Client: The target is an ArsR family transcriptional regulatory protein from Gloeobacterales.

Target sequence: MDVQSDYEQRARAFMALSDPTRLQIVELLGSGGESSTSEVAERLGISLPLACHHTKLLVDVGLINKRKEGQTKYVSLNQGLLNALLASLSGRAAR

Starting minibinder: DDLKKVQKLFDALMLTVDEPGNEEKAFELLEEIYEIIKDNKELLKAFKSGDYSIEDYLEEADDKDPERFEKVAEVFEKYKKQ

In silico complex, binder last:
């Protein structure tokens, strides 16, 4: 991956975080672990369509992983990518 | 069946939210969706628990037209707060 493409990926990830609801989702998954999209909606007090929209935006940039088990989709925080993204601003390598 | 009816109503909602002054129509469509869901115990459970087929449909709608999908999500938020 070249240098320009890396900046573009990081910029998209930060743009995905630039929303109060998406910050709350990241915090929820970081402290509480894997959750269904329905649980995200309930815990944040938002509708299922809105929860789906925000989690999709986070999945699209890799900050959230999604898996299915039976009929339910589960989302979890990609802690490694988040840490690497934040560390990139301070000049440190991801932990 | 009832899932297909809900999906068609959601598609209509996607089209309705793009035009100014259509909020009453958007709420009518949302009420119609809930009327179907409330009478179908399995569909109601699937809708609330984030059933994979419903979430797949929502993701596809979001991919197709993200700006309209966001407006639909806002209609759900307004309805939920009534």

Consultant: All structures and effects here are model predictions, with no experimental testing behind them.

Client: Round 1 gives the binder p.Phe47Tyr + p.Leu58Phe + p.Glu77Asp. Phe47 grazes target Leu48, Leu58 rests on target Leu48, Pro49 and Cys52, and Glu77 meets target Ile46, Ser47 and Leu50. What happens?

Consultant: The variant outperforms the start in silico and becomes the baseline. Tyr47 settles against target Leu48, and Phe58 covers the same nonpolar patch as the leucine. Asp77 keeps one of glutamate's hydrogen bonds, to the backbone of target Ser47. Aromatic bulk may fill the patch better, but no substitution can be credited individually.

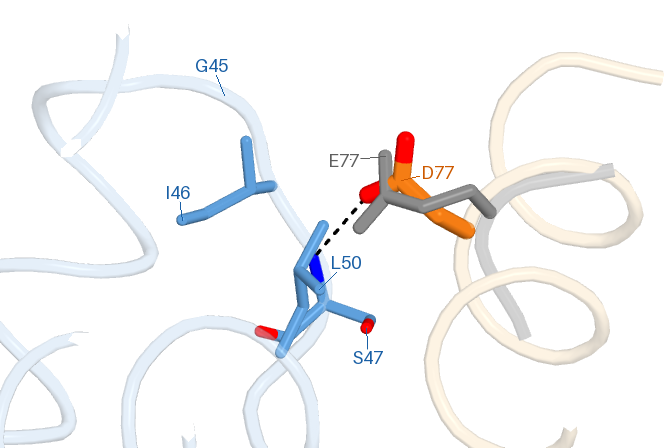
Binder p.Glu77Asp beside target Ile46, Ser47 and Leu50, with the old side chain gray, the new one orange and target residues blue. Each close-up shows one of several predicted models, with close polar atoms joined by dashes; the text counts only contacts that most of the models share.

Client: Round 2 is p.Asp62Phe, in the binder's fourth helix. The aspartate hydrogen-bonds to target His53 and lies against Lys56.

Consultant: It is predicted to impair binding severely, and the model finds no reliable placement. Phenylalanine cannot make that hydrogen bond, which may matter in this background.

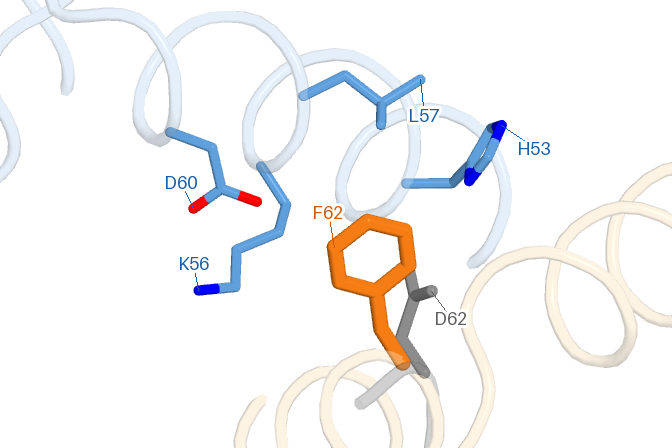
Binder p.Asp62Phe near target His53, Lys56, Leu57 and Asp60.

Client: In round 3, what about p.Asp56Glu + p.Phe58Met + p.Ala73Trp? Asp56 forms a salt bridge with target Lys73, Phe58 covers the Leu48 patch, and Ala73 sits against target Pro49 and Leu50.

Consultant: This is expected to be a much weaker binder, with no dependable pose. Tryptophan may be too large for alanine's space, though the other substitutions could contribute.

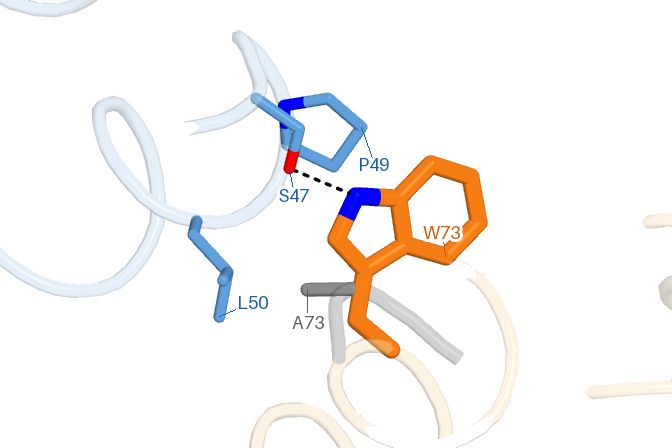
Binder p.Ala73Trp near target Ser47, Pro49 and Leu50.

Client: Round 4 combines p.Asp51Ala + p.Asp56Glu + p.Glu70Leu. The old residues respectively brush target Gln71, pair with Lys73 and lean on His53.

Consultant: It underperforms the baseline by a wide margin in silico. Yet Glu56 keeps the salt bridge, and Ala51 and Leu70 keep their predecessors' neighbors. The contacts do not explain the drop.

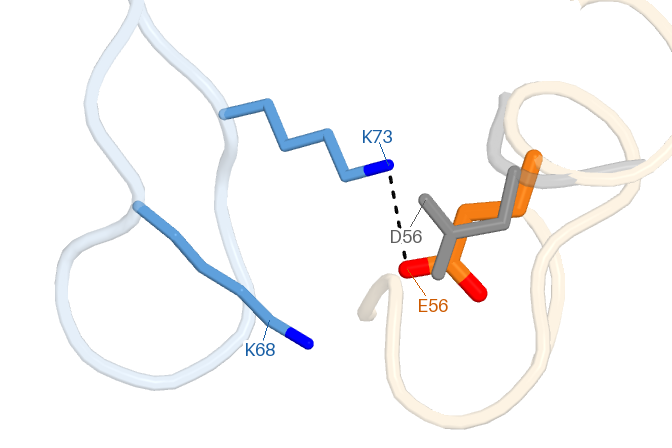
Binder p.Asp56Glu beside target Lys68 and Lys73.

Client: Round 5 brings p.Lys48Gln + p.Ile54Met + p.Asp56Tyr + p.Phe76Gln. Lys48 and Ile54 skim target Ser38 and Leu48, Asp56 pairs with target Lys73, and Phe76 rests on target Pro49.

Consultant: By the model, it is far less likely to bind, and its position is uncertain. Removing both a charge partner and the ring against the proline could account for that.

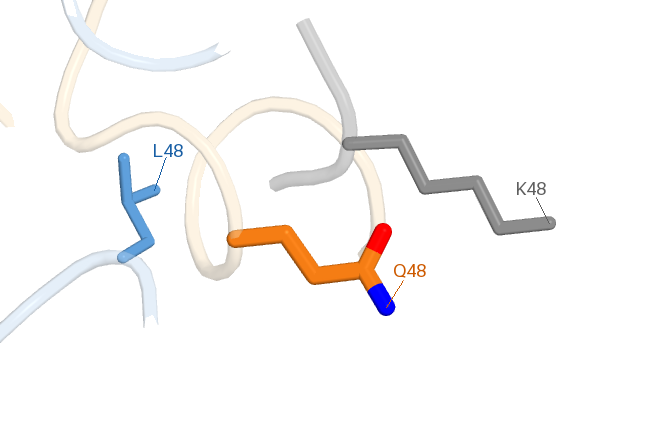
Binder p.Lys48Gln near target Leu48, with the variant laid onto the earlier design's pose.

Client: Round 6 tries p.Tyr52Asn + p.Ala73Tyr + p.Phe76Asn + p.Asp77Glu. Tyr52 lies along target Lys68, Gln71 and Lys73, while the others, in the fifth helix, face the target's Ile46 to Leu50 stretch.

Consultant: The set is predicted to be strongly deleterious, leaving no credible pose. Glu77 already worked in the starting model, so the lost rings or crowding at binder position 73 seem likelier causes.

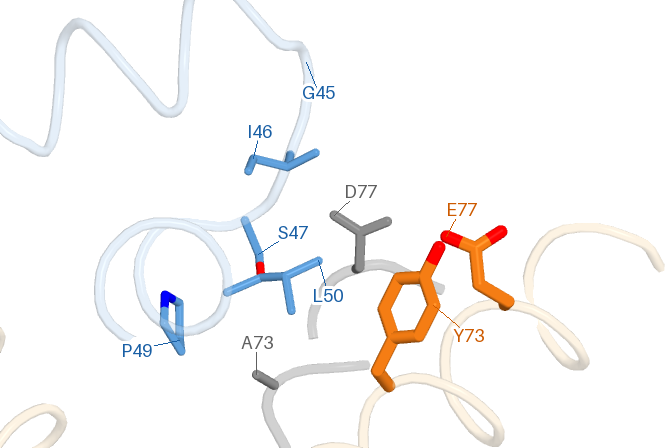
Binder p.Ala73Tyr + p.Asp77Glu near target Ile46, Ser47, Pro49 and Leu50, with the variant laid onto the earlier design's pose.

Client: How does round 7 fare, with p.Ile54Arg + p.Glu59Asp + p.Glu70Gln + p.Ala73Pro? Ile54 skims target Leu48, Glu59 bridges target Lys66 and Lys73, Glu70 touches target His53, and Ala73 adjoins target Pro49.

Consultant: Predicted binding falls sharply, and no clear arrangement emerges. Proline may distort the fifth helix, and the shorter aspartate may not reach both lysines, but neither effect is isolated.

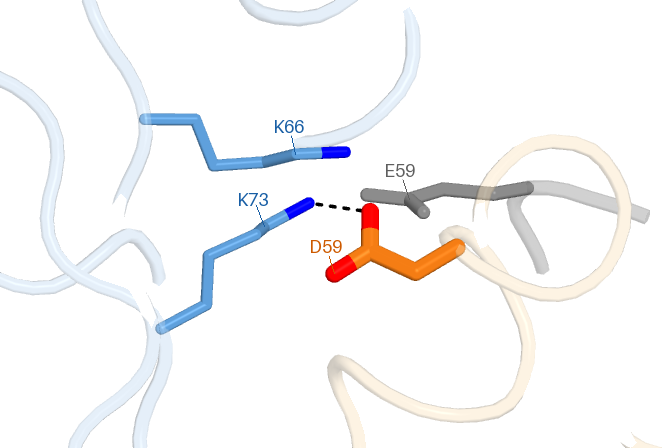
Binder p.Glu59Asp near target Lys66 and Lys73.

Client: Round 8 takes p.Glu70Leu alone, replacing the glutamate against target His53.

Consultant: This is predicted to improve binding and joins the baseline. Leu70 only grazes target Leu50 and His53, while binder Lys80 gains a hydrogen bond to the backbone of target Ile46. A nonpolar, helix-friendly residue may suit this edge. Round 4's drop therefore probably involved its other substitutions.

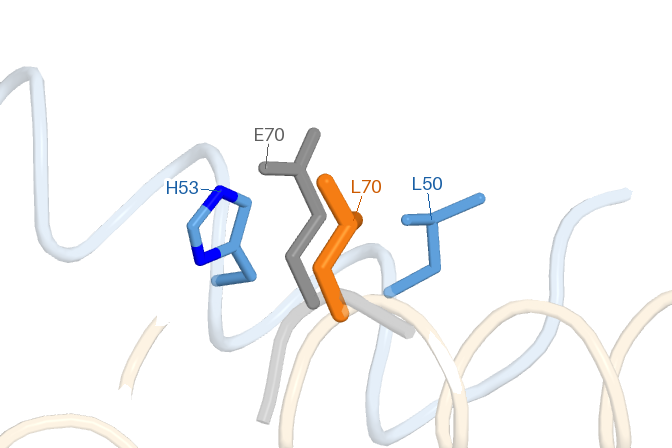
Binder p.Glu70Leu beside target Leu50 and His53.

Client: Round 9 is p.Asp51Asn + p.Phe58Asp + p.Glu59Lys + p.Phe76Tyr. Asp51 brushes target Gln71, both phenylalanines touch target Pro49, and Glu59 pairs with target Lys66 and Lys73.

Consultant: A far weaker binder is expected, and the model cannot place it with confidence. Plausibly, Asp58 puts charge on a nonpolar patch while Lys59 repels the target's lysines.

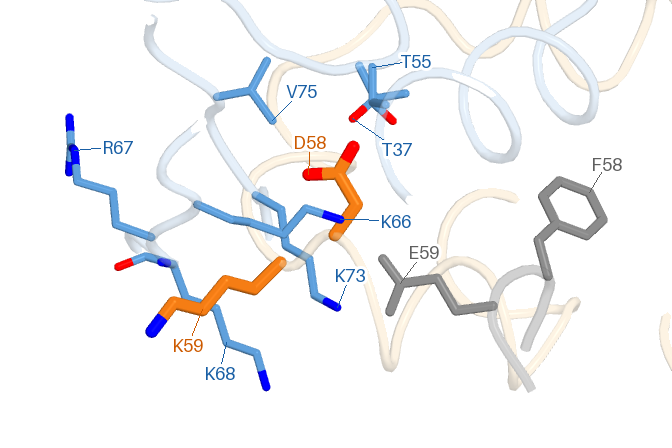
Binder p.Phe58Asp + p.Glu59Lys near target Lys66, Lys68 and Lys73, with the variant laid onto the earlier design's pose.

Client: Round 10 applies p.Asp62Phe with Leu70 now present. The aspartate still contacts target His53 and Lys56.

Consultant: It underperforms heavily in silico, again without a trustworthy pose. Leu70 is evidently not enough to accommodate the swap.

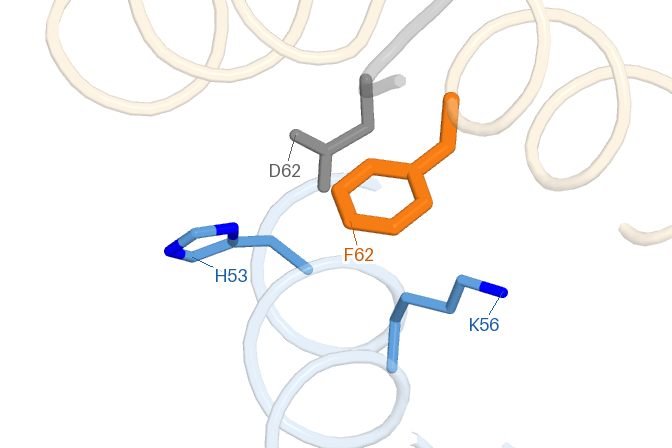
Binder p.Asp62Phe near target His53 and Lys56.

Client: And round 11, p.Asp62Phe + p.Asp63Glu + p.Val75Phe? Besides Asp62's contacts, Asp63 forms a salt bridge with target Lys56. Val75 has no steady partner on the target.

Consultant: The model makes this one much less likely to bind. Phe62 reaches target His53, but Glu63 merely brushes Lys56, and Phe75 stays off the target. Losing the hydrogen bond and salt bridge together may outweigh the ring's packing.

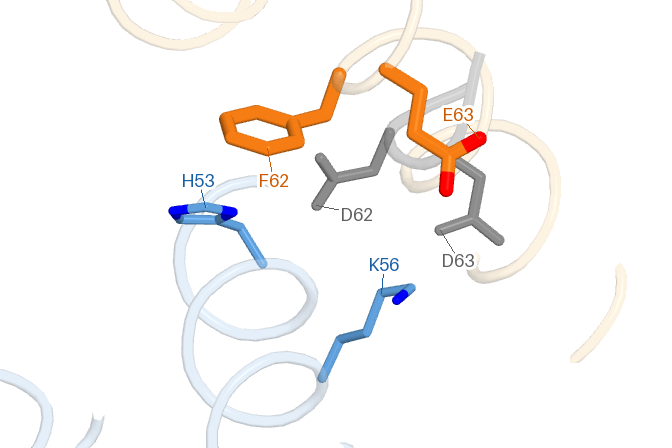
Binder p.Asp62Phe + p.Asp63Glu beside target His53 and Lys56.

Client: Round 12 is p.Phe27Glu, in the binder's second helix and away from the interface.

Consultant: It is predicted to be deleterious. Glu27 makes no target contact either, and binder Lys80 loses its hydrogen bond to target Ile46. The phenylalanine may support the binder's own fold, making the effect indirect.

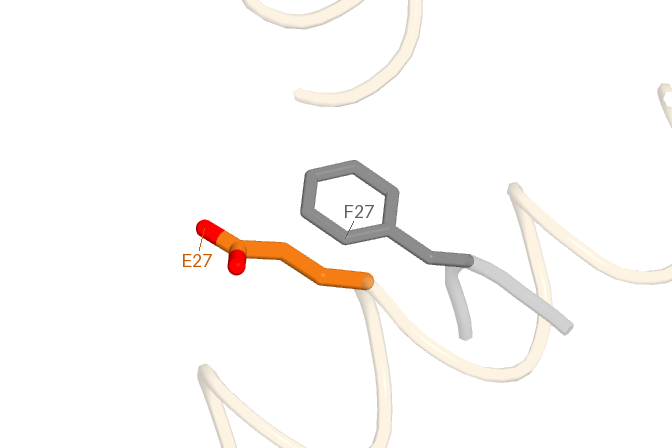
Binder p.Phe27Glu, with no target residue close enough to draw.

Client: Round 13 introduces p.Asp56Trp, where the aspartate pairs with target Lys73.

Consultant: Modelled binding is greatly impaired. Trp56 only skims target Lys68 and Lys73, and binder Tyr52 loses its packing on Lys73. These strand lysines seem to favor a compact acid, although charge alone did not suffice in round 4.

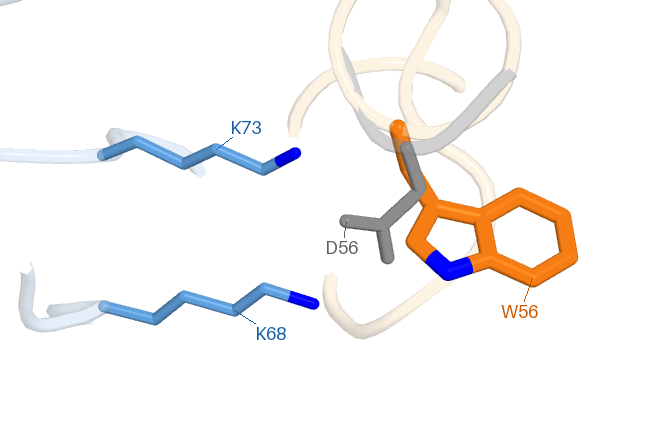
Binder p.Asp56Trp beside target Lys68 and Lys73.

Client: Round 14 joins p.Asp39Gly + p.Ser49Asn + p.Asp62Phe + p.Lys80Glu. Asp39 is off the interface, Ser49 grazes target Ser38 and Thr72, Asp62 contacts target His53 and Lys56, and Lys80 bonds to target Ile46's backbone.

Consultant: This is expected to be a stronger binder, and all four substitutions enter the baseline. Phe62 spreads across target His53, Lys56 and Leu57. Asn49 makes a backbone hydrogen bond with target Ser38, Glu80 lies against target Ser47, and Gly39 stays clear. Since p.Asp62Phe alone fared badly, its companions may let the ring settle, but which one matters is unresolved.

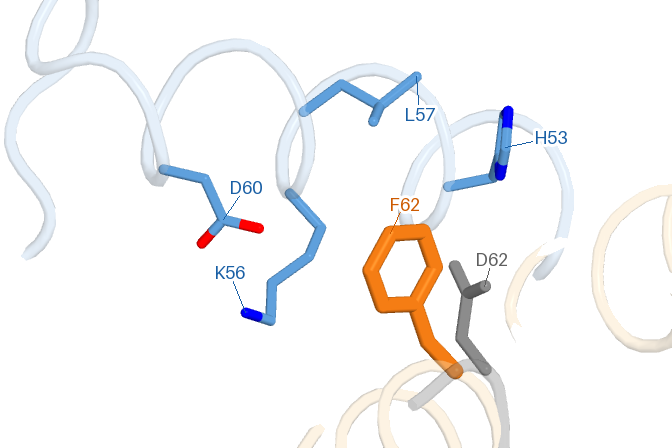
Binder p.Asp62Phe beside target His53, Lys56, Leu57 and Asp60.

Client: Round 15 has p.Asp51Gly + p.Tyr52Arg + p.Asp77Ser. Asp51 brushes target Gln71, Tyr52 lies on target Lys68 and Gln71, and Asp77 holds the target loop at Ile46 and Ser47.

Consultant: Together they are predicted to be highly deleterious, and no convincing pose remains. Arginine brings positive charge toward the target's lysines, and serine may be too short for the loop. Either could contribute.

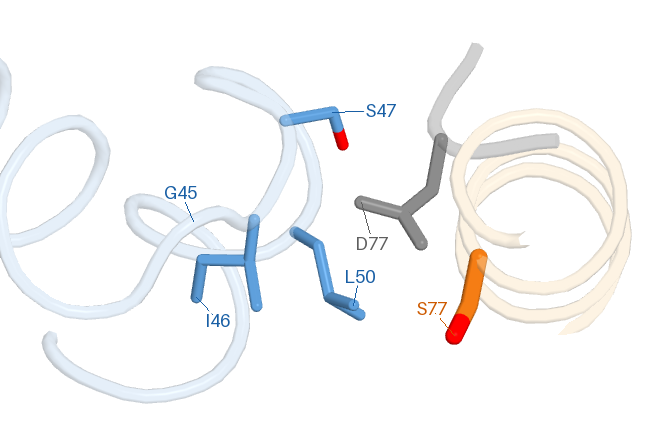
Binder p.Asp77Ser near target Gly45, Ile46, Ser47 and Leu50.

Client: What of round 16, p.Asp51Asn + p.Phe58Met + p.Glu59Trp? The old residues respectively skim target Gln71, cover the Leu48 patch, and bridge Lys66 and Lys73.

Consultant: It underperforms the baseline in silico. Asn51 and Met58 keep the same neighbors, and Trp59 stretches across target Cys52, Lys56, Val59, Lys66 and Lys73. The salt bridges disappear, however, as does some packing by binder Glu55. Broader contact may not repay the lost charge pairing.

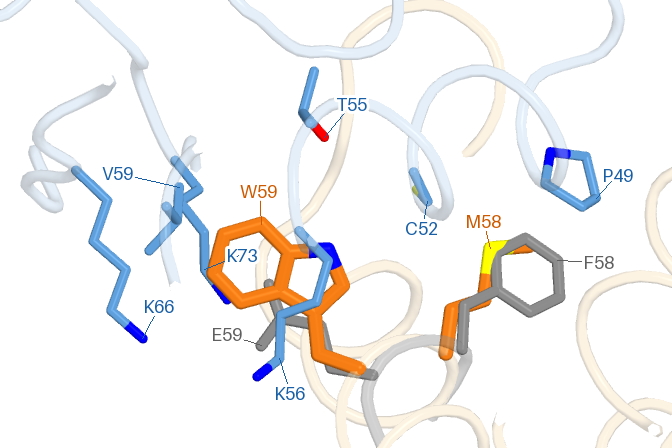
Binder p.Phe58Met + p.Glu59Trp beside target Pro49, Cys52, Lys56, Val59, Lys66 and Lys73.

Client: Round 17 makes p.Lys45Glu + p.Ser53Gly + p.Lys71Leu, at binder positions lacking lasting target contact.

Consultant: The set is predicted to be neutral, so the baseline stands. The new residues also stay off the target, which probably explains the tolerance.

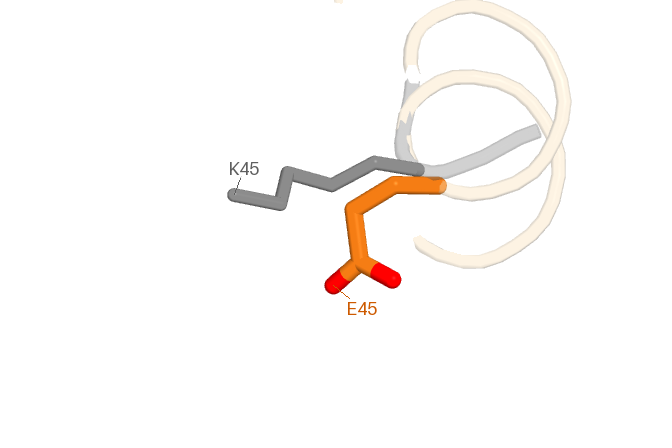
Binder p.Lys45Glu, with no target residue within drawing range.

Client: Round 18 is p.Tyr52Phe + p.Ile54Lys + p.Phe58Trp + p.Asp63His. Tyr52 meets target Lys68 and Gln71, Ile54 and Phe58 face target Leu48, and Asp63 pairs with target Lys56.

Consultant: It is far less likely to bind, by the model. Phe52, Lys54 and Trp58 have no steady hold on the target, and His63 only grazes target Lys56 and Asp60. New contacts around binder residues 49 to 51 suggest a shifted pose, perhaps because tryptophan and lysine fit the nonpolar patch poorly.

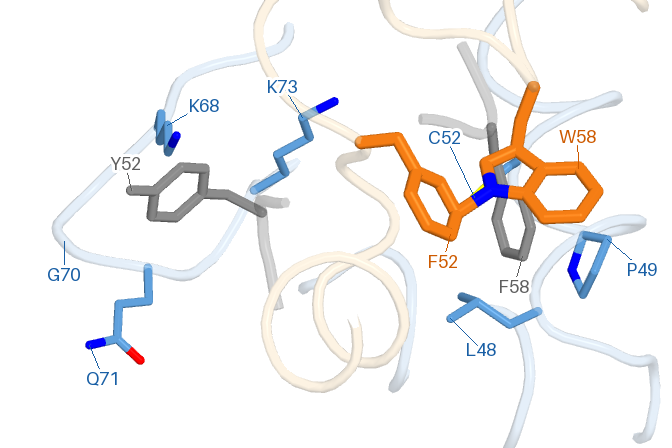
Binder p.Tyr52Phe + p.Phe58Trp near target Leu48, Pro49, Cys52, Lys68, Gln71 and Lys73.

Client: Round 19 is p.Tyr57Met. This fourth-helix tyrosine makes no sustained target contact.

Consultant: Predicted binding is essentially unchanged, and the substitution is not kept. Met57 also stays off the target, so the interface seems indifferent to this swap.

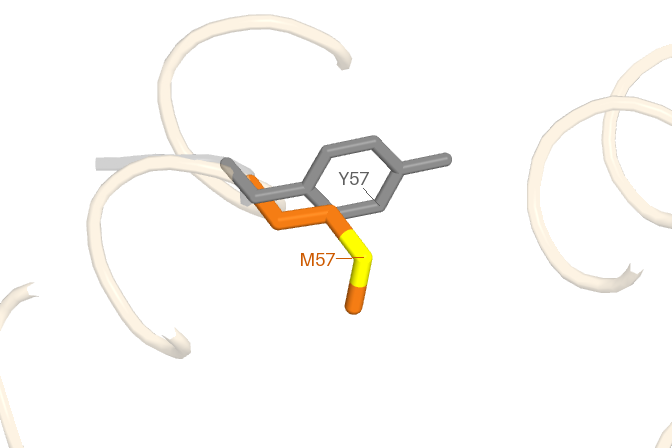
Binder p.Tyr57Met, with no target residue near enough to show.

Client: Which design comes out best overall?

Consultant: The round 14 design, which also carries the substitutions from rounds 1 and 8. It far outperforms the start in silico, with a confidently modelled interface.

Final sequence: DDLKKVQKLFDALMLTVDEPGNEEKAFELLEEIYEIIKGNKELLKAYKNGDYSIEDYFEEAFDKDPERFLKVAEVFDKYEKQ

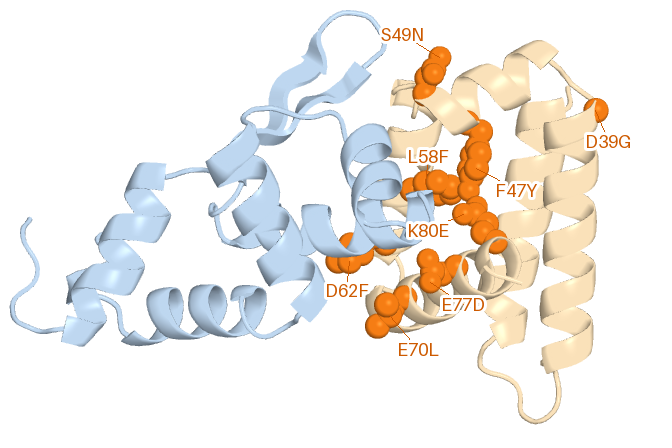
The final complex, with the target pale blue, the binder pale orange and side chains that differ from the start as orange spheres.

Client: So what does this target want from a binder?

Consultant: The predictions favor nonpolar cover for the target helix bearing Leu48, Pro49, Cys52 and His53. Binder Tyr47, Phe58, Phe69, Leu70 and Phe76 supply it, with small Ala73 fitting close. Phe62 extends that cover, but is favored only alongside its round 14 companions.

They also favor acids facing the target's lysines: binder Glu55 and Glu59 at Lys66, Asp56 and Glu59 at Lys73, and Asp63 at Lys56. At the edges, binder Tyr52 holds target Gln71, while Asp77 and Asn49 hydrogen-bond to target Ser47 and Ser38.

Single substitutions argue against tryptophan at binder position 56 and glutamate at 27. Less certainly, because the evidence comes from combinations, the predictions disfavor bulk or proline at binder position 73, charge on the nonpolar patch, and positive residues facing the target's lysines.